User: A tyrosine on a loop stands out in an otherwise mostly helical site on the bacterial damage-inducible protein DinB. I have a 69-residue minibinder modelled against that site.

The target sequence is MAAHQTQMQGFAKYNLEFNGRLFALVAGLTDNERKKDLGAFFGSIHGTLNHILLADRIWLGRFARAFPDMAALQTATLVYQFSSLRDELCPDFAELSAQRRVTDQVIVSWAAELTDEQLASTMRYSNSQGQSREHPTWVAVAHMFNHQTHHRGQITTLLHQLGYDAGVTDFVAYVS

The starting binder is RRYTLRAYPLFDDDGELIGWIAIRQDDARVAVQLFDAPDPEVDVRRDGDDLVVDVTYKGEVYTFRRRLQ

This is the structural model for those sequences.
Amino acid sequence: MAAHQTQMQGFAKYNLEFNGRLFALVAGLTDNERKKDLGAFFGSIHGTLNHILLADRIWLGRFARAFPDMAALQTATLVYQFSSLRDELCPDFAELSAQRRVTDQVIVSWAAELTDEQLASTMRYSNSQGQSREHPTWVAVAHMFNHQTHHRGQITTLLHQLGYDAGVTDFVAYVS
Amino acid sequence: RRYTLRAYPLFDDDGELIGWIAIRQDDARVAVQLFDAPDPEVDVRRDGDDLVVDVTYKGEVYTFRRRLQ
Repeated sequence: MAAHQTQMQGFAKYNLEFNGRLFALVAGLTDNERKKDLGAFFGSIHGTLNHILLADRIWLGRFARAFPDMAALQTATLVYQFSSLRDELCPDFAELSAQRRVTDQVIVSWAAELTDEQLASTMRYSNSQGQSREHPTWVAVAHMFNHQTHHRGQITTLLHQLGYDAGVTDFVAYVS
Repeated sequence: RRYTLRAYPLFDDDGELIGWIAIRQDDARVAVQLFDAPDPEVDVRRDGDDLVVDVTYKGEVYTFRRRLQ
């Protein structure tokens, strides 16, 4: 189904481009502003951005195990084990920004490799509590992108509350 | 309502997006992120009411000018 692959590629493109703009905007803040606890679910803008990257790499690790022949994931930096969903991958913002960009490019390449057969298949993994989980692969893929959008919504709210323009968030503005 | 921090795209001479410039007008704070250069060479100055930002990318200088307030 060309529509399924096209849709996942659209989400990957949106993710890459929006993150590019969002990280540039956040770079305009001071490090103190980025790391200030504003009461968000993951505290700060930096903490929320770090969580998105961690979660993405956890999911990409699960996809790499489910589909070990996907070229985009064979050389990628992935997370197979973690202590907490609050684990800090990148305490430095410049490093966080660079790692986000690298991962976004991996996600674009990986989304281009996904097939309808893979998306329709059943994917199995163990969560952080050792519990066995089973989902259609497309559900897991959609979850990763939906999770990104959820937390990006938290960040744009924080930026707006600080008096800063978060800019265009519309999916259709990013995907042609 | 006037927003004080905005990000603007930076394009090379071929029209390729090469990075972003964030400008905060309240204190003229400038942050430049280039995709292929982690520590960009950036010069920021005032020219009257204008903020002028020169970004060096692959040996070329790109000048971005923004009227403050």

How should I read what follows?

Reply: All structures are computed, and every verdict on binding is a prediction drawn from a modelled interface, not a measurement. Each mutant is compared with the template, the best design so far. Mutations are in the binder, and the residues they contact belong to the target.

User: What does Asp14Ser/Pro38Asp do?

Reply: Both residues sit in loops, and neither has a steady target contact. Predicted affinity is higher, so this mutant becomes the template. Ser14 still has no steady partner, while Asp38 forms a salt bridge with target Arg101. That charge pair is the likely reason, though the two mutations are not tested separately.

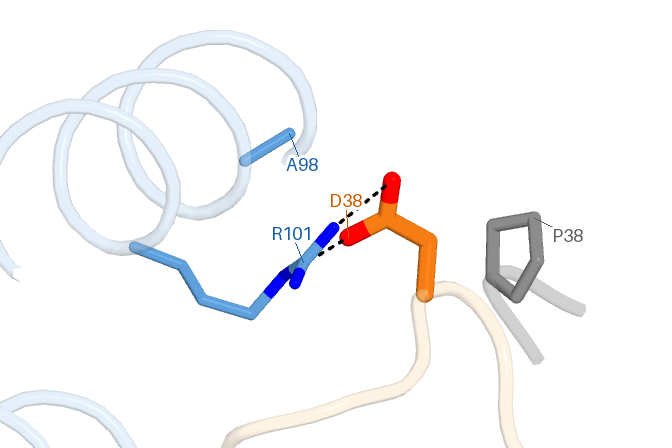
Pro38Asp near target Ala98 and Arg101, with the old side chain gray, the new one orange and target residues blue. In every panel, a dashed line is a polar contact in that particular model; only those that persist from model to model count as bonds in the text.

User: And Ala7Leu?

Reply: Ala7, on the first strand, rests against target Leu25. Computed binding goes down sharply, and the mutant has no reliable pose from which to read contacts. The space there may be too tight for leucine.

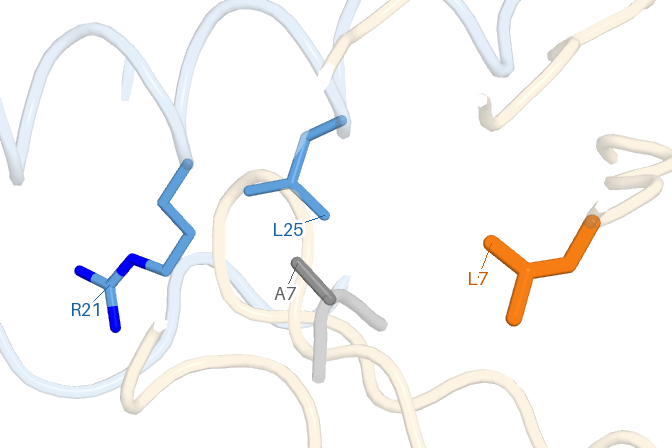
Ala7Leu overlaid on the template's pose, beside target Arg21 and Leu25.

User: What about Leu5Ser, on the same strand?

Reply: Leu5 nestles among target Leu25, Leu29 and Tyr164, and its backbone hydrogen-bonds to that of Asp165. The mutation is predicted to diminish binding. Its pose is uncertain, but a small polar serine probably cannot cover this hydrophobic patch as leucine does.

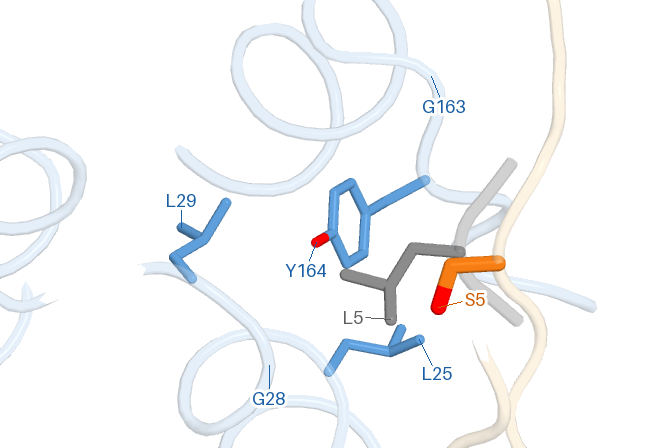
Leu5Ser with target Leu25, Gly28, Leu29, Gly163 and Tyr164.

User: How does Tyr3Lys/Phe35Pro fare?

Reply: Both positions are in loops. Tyr3 leans on target Tyr164, while Phe35 contacts Leu16 and Glu17 and makes a backbone hydrogen bond to Arg101. Predicted binding is essentially unchanged, and the template stays. Lys3 still meets Tyr164 and adds a backbone hydrogen bond to Gly163, whereas Pro35 only grazes Arg101 and Gln105. Either both swaps are tolerated or their effects cancel.

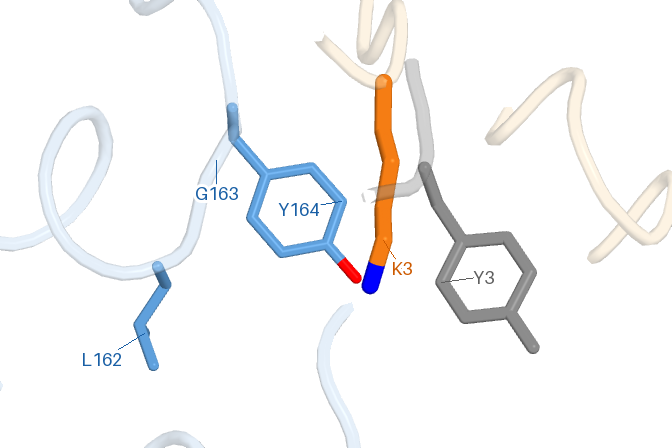
Tyr3Lys beside target Leu162, Gly163 and Tyr164.

User: What happens with Ala31Phe?

Reply: Ala31, on the third strand, touches only target Ala27. The mutation is expected to help, and it is carried forward. Phe31 covers both Ala27 and Gly28, and binder Arg24 gains a hydrogen bond to the Gly28 backbone, although binder Tyr3 and Leu5 lose some contacts. Alanine and glycine leave the helix surface low and open, which probably suits a flat ring.

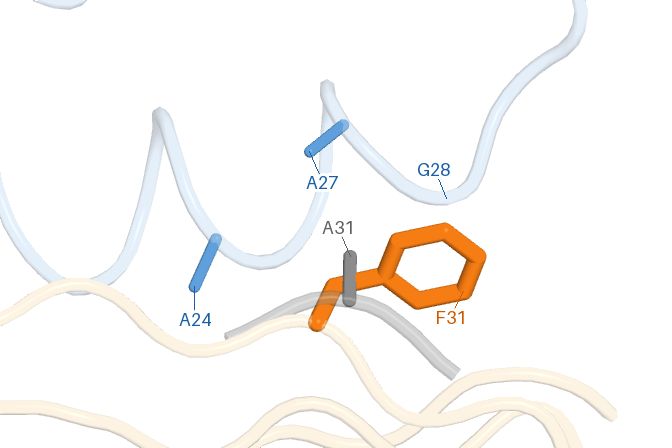
Ala31Phe with target Ala24, Ala27 and Gly28.

User: And Gln33Ser, further along that strand?

Reply: Gln33 lies against target Phe23 and Ala24 and hydrogen-bonds to Ser97. Predicted affinity is much lower. Ser33 reaches only Ala24, and a new backbone hydrogen bond from binder Leu34 to Arg101 does not compensate. The short side chain likely leaves a gap.

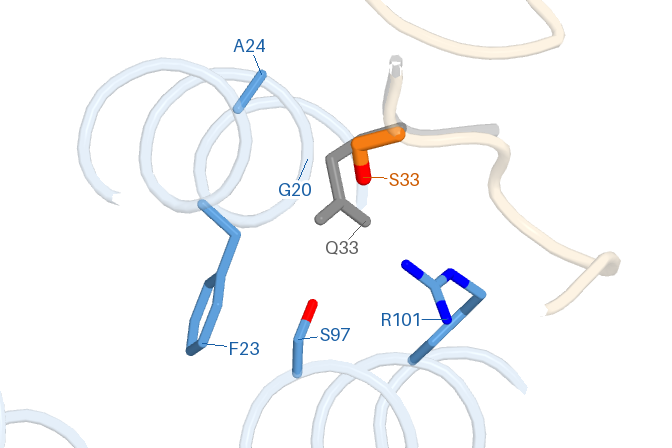
Gln33Ser among target Gly20, Phe23, Ala24, Ser97 and Arg101.

User: What comes of Leu17Gln/Trp20Phe?

Reply: Leu17, in a loop, contacts target Glu17. Trp20, on the second strand, lies over Gly20 and Arg21 and hydrogen-bonds to the backbone of Glu17. The pair is expected to hurt badly. Gln17 hardly reaches Glu17, and Phe20 keeps the packing but loses the hydrogen bond, having no ring NH to donate. Either loss could be responsible.

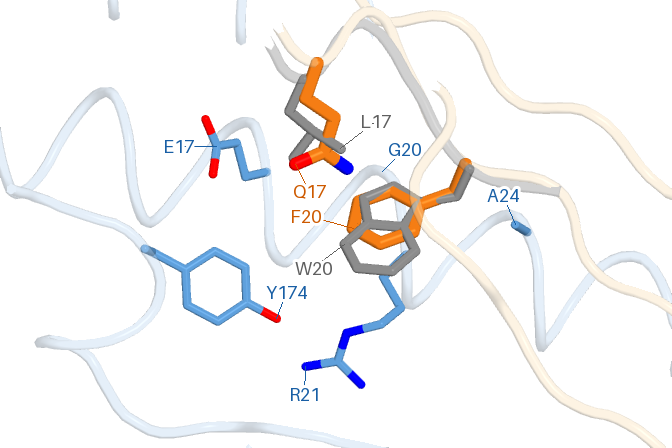
Trp20Phe and Leu17Gln with target Glu17, Gly20, Arg21, Ala24 and Tyr174.

User: How about Phe35Tyr?

Reply: In this template, Phe35 sits against target Leu16 and Glu17, with a backbone hydrogen bond to Gln105. Predicted binding is reduced. Tyr35 keeps that bond, contacts Leu16 and Gly20, and adds hydrogen bonds to the backbones of Leu16 and Glu17, so the contacts do not readily explain the result. Perhaps burying the hydroxyl costs more than those bonds repay.

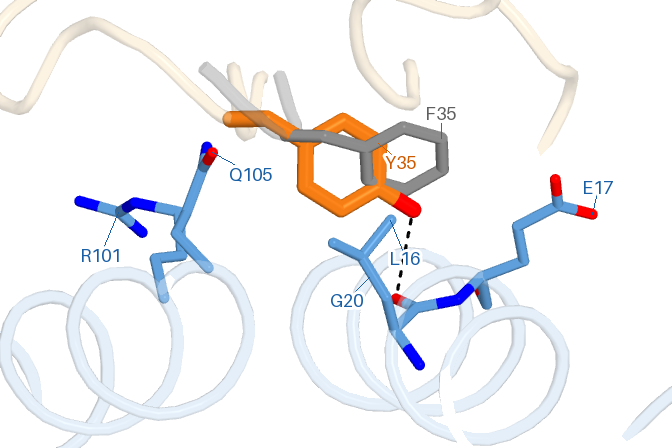
Phe35Tyr with target Leu16, Glu17, Gly20, Arg101 and Gln105.

User: What does Gln33Tyr give?

Reply: It replaces the glutamine that touches target Phe23 and Ala24 and bonds to Ser97. Computed binding goes up, making this the new template. Tyr33 gives up the Ser97 hydrogen bond but spans Gly20, Phe23, Ala24 and Arg101, and the backbone of binder Leu34 bonds to Arg101. Taken with the serine result, this suggests that filling the space between the two helices matters more than that polar contact.

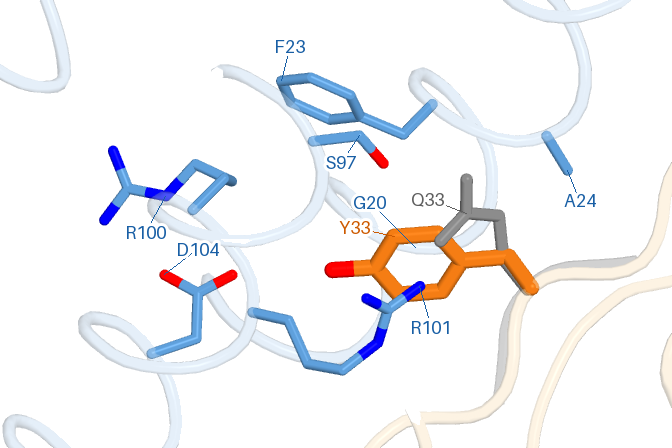
Gln33Tyr among target Gly20, Phe23, Ala24, Ser97, Arg100, Arg101 and Asp104.

User: And Tyr33Trp?

Reply: Tyr33 has those four partners, Gly20, Phe23, Ala24 and Arg101. Predicted affinity is about the same with tryptophan, so tyrosine stays. Trp33 trades Ala24 for Ser97 and keeps the rest. Either ring seems to fill the space adequately.

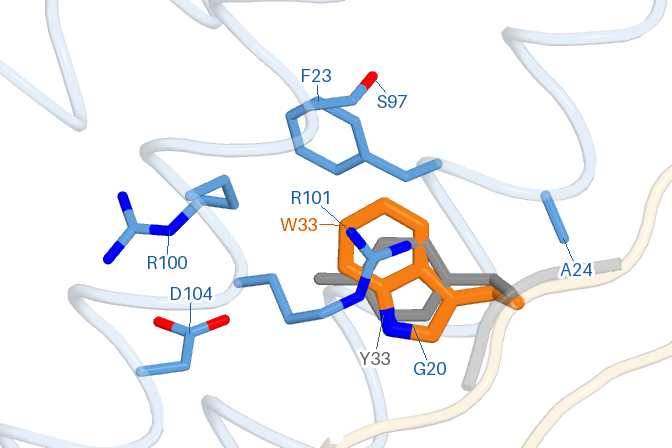
Tyr33Trp among target Gly20, Phe23, Ala24, Ser97, Arg100, Arg101 and Asp104.

User: What is the effect of Tyr3Phe?

Reply: Tyr3 now rests on target Tyr164 and Asp165. Computed binding holds steady, and the template is kept. Phe3 has the same partners, so the hydroxyl appears to contribute little.

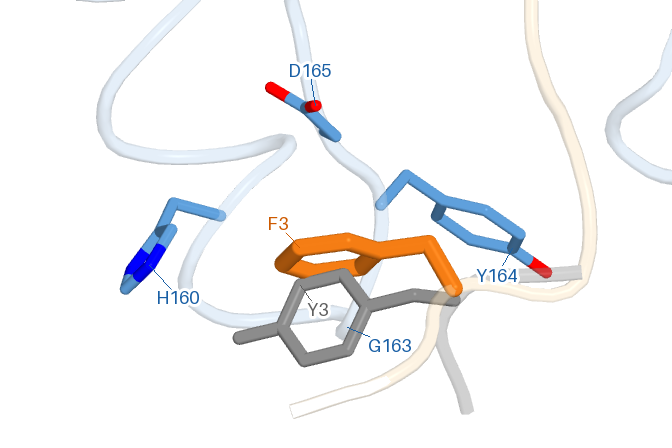
Tyr3Phe with target His160, Gly163, Tyr164 and Asp165.

User: And Phe31Tyr?

Reply: Phe31 covers target Ala27 and Gly28. The mutation is expected neither to help nor to hurt, and it is not adopted. Tyr31 covers the same pair, while binder Arg24 picks up a hydrogen bond to Tyr164. The ring is probably what counts here.

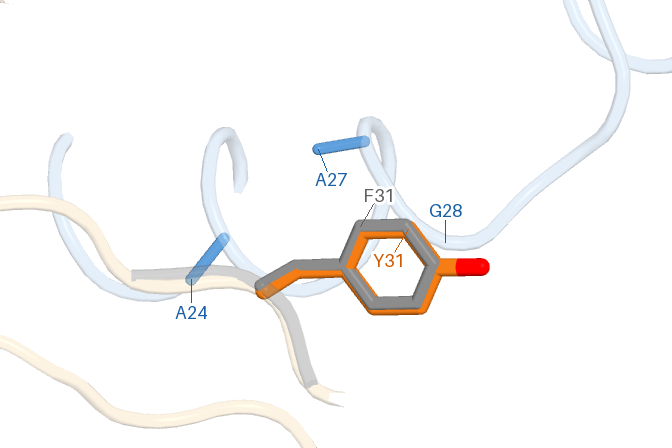
Phe31Tyr with target Ala24, Ala27 and Gly28.

User: What about Leu17Gly/Ala22Glu?

Reply: Leu17 contacts target Glu17, and Ala22, on the second strand, faces Ala24. Together the mutations are predicted to diminish binding greatly, and no dependable pose emerges. Glutamate may force bulk and charge into a snug nonpolar contact, while glycine removes a side chain and may loosen the loop. Their shares cannot be separated.

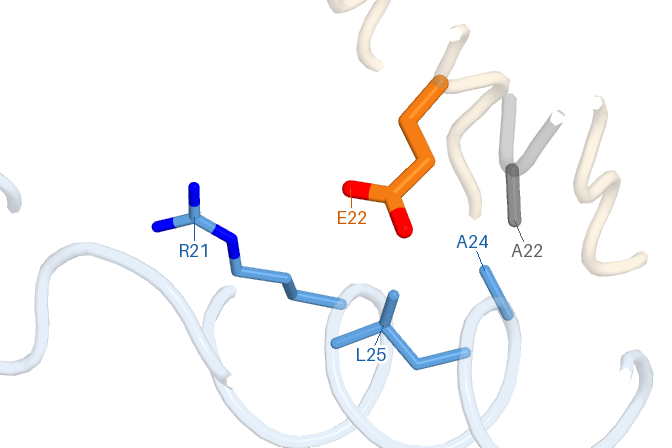
Ala22Glu overlaid on the template's pose, near target Arg21, Ala24 and Leu25.

User: How does Tyr3Asn turn out?

Reply: It removes the ring that lies on target Tyr164 and Asp165. Predicted binding is effectively unchanged, so Tyr3 remains. Asn3 only brushes Gly163 and Tyr164, while binder Arg2 gains a contact with Gly163 and binder Arg24 bonds to Tyr164. Along with lysine and phenylalanine, this points to a permissive position at the edge of the interface.

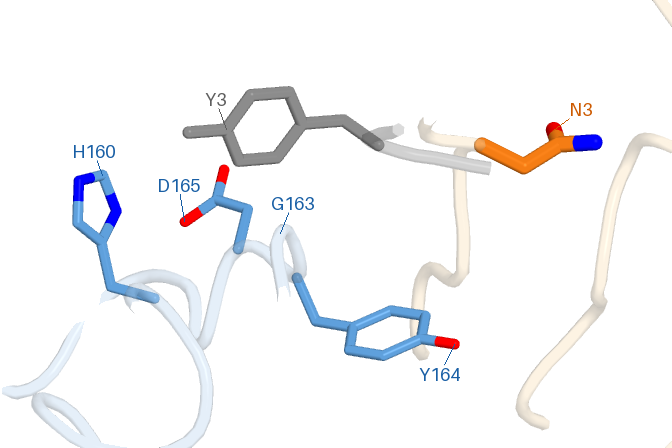
Tyr3Asn with target His160, Gly163, Tyr164 and Asp165.

User: What does Ala7Leu do on the present template?

Reply: Ala7 still touches just target Leu25. Predicted affinity is far lower, as before. This time the model places Leu7 against Arg21, Ala24 and Leu25. More contact need not mean a better fit, and the larger side chain plausibly keeps the binder's sheet from settling on the helix.

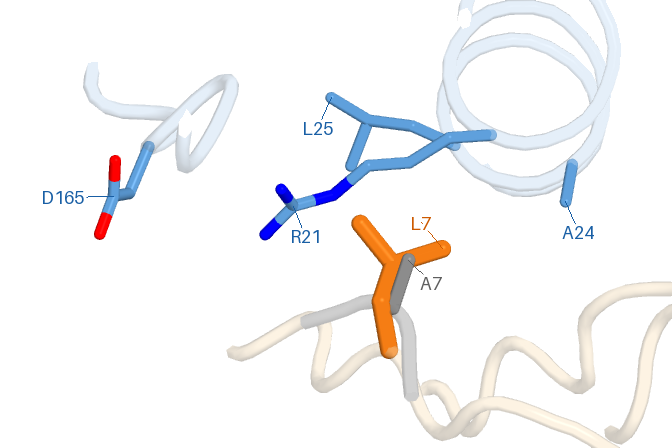
Ala7Leu with target Arg21, Ala24, Leu25 and Asp165.

User: Which design is best overall?

Reply: It is the template carrying Asp14Ser/Ala31Phe/Gln33Tyr/Pro38Asp. Its predicted affinity is far higher than that of the starting binder, and its interface is modelled with confidence.

Its sequence is RRYTLRAYPLFDDSGELIGWIAIRQDDARVFVYLFDADDPEVDVRRDGDDLVVDVTYKGEVYTFRRRLQ

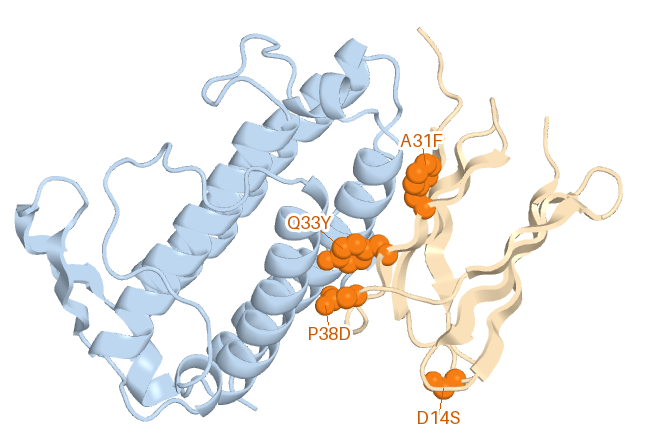
The final complex, with the target pale blue, the binder pale orange and side chains that differ from the start shown as orange spheres.

User: So what does this target want from a binder?

Reply: The predictions favor a sheet lying close along the target helix from Leu16 to Gly28, with aromatic rings over its small residues. Binder position 31 suits phenylalanine or tyrosine over target Ala27 and Gly28. Position 33 suits tyrosine or tryptophan between target Gly20, Phe23 and Arg101. Position 5 favors a hydrophobic side chain, leucine here, against target Leu25 and Tyr164, and position 7 favors a small alanine.

The evidence from paired mutations is less certain, but it supports an aspartate at binder position 38 opposite target Arg101, and keeping binder Leu17, Trp20 and Ala22. Position 3 accepts varied side chains. The predictions argue against bulk at position 7, serine at 5 or 33, and tyrosine at 35, even with its extra hydrogen bonds.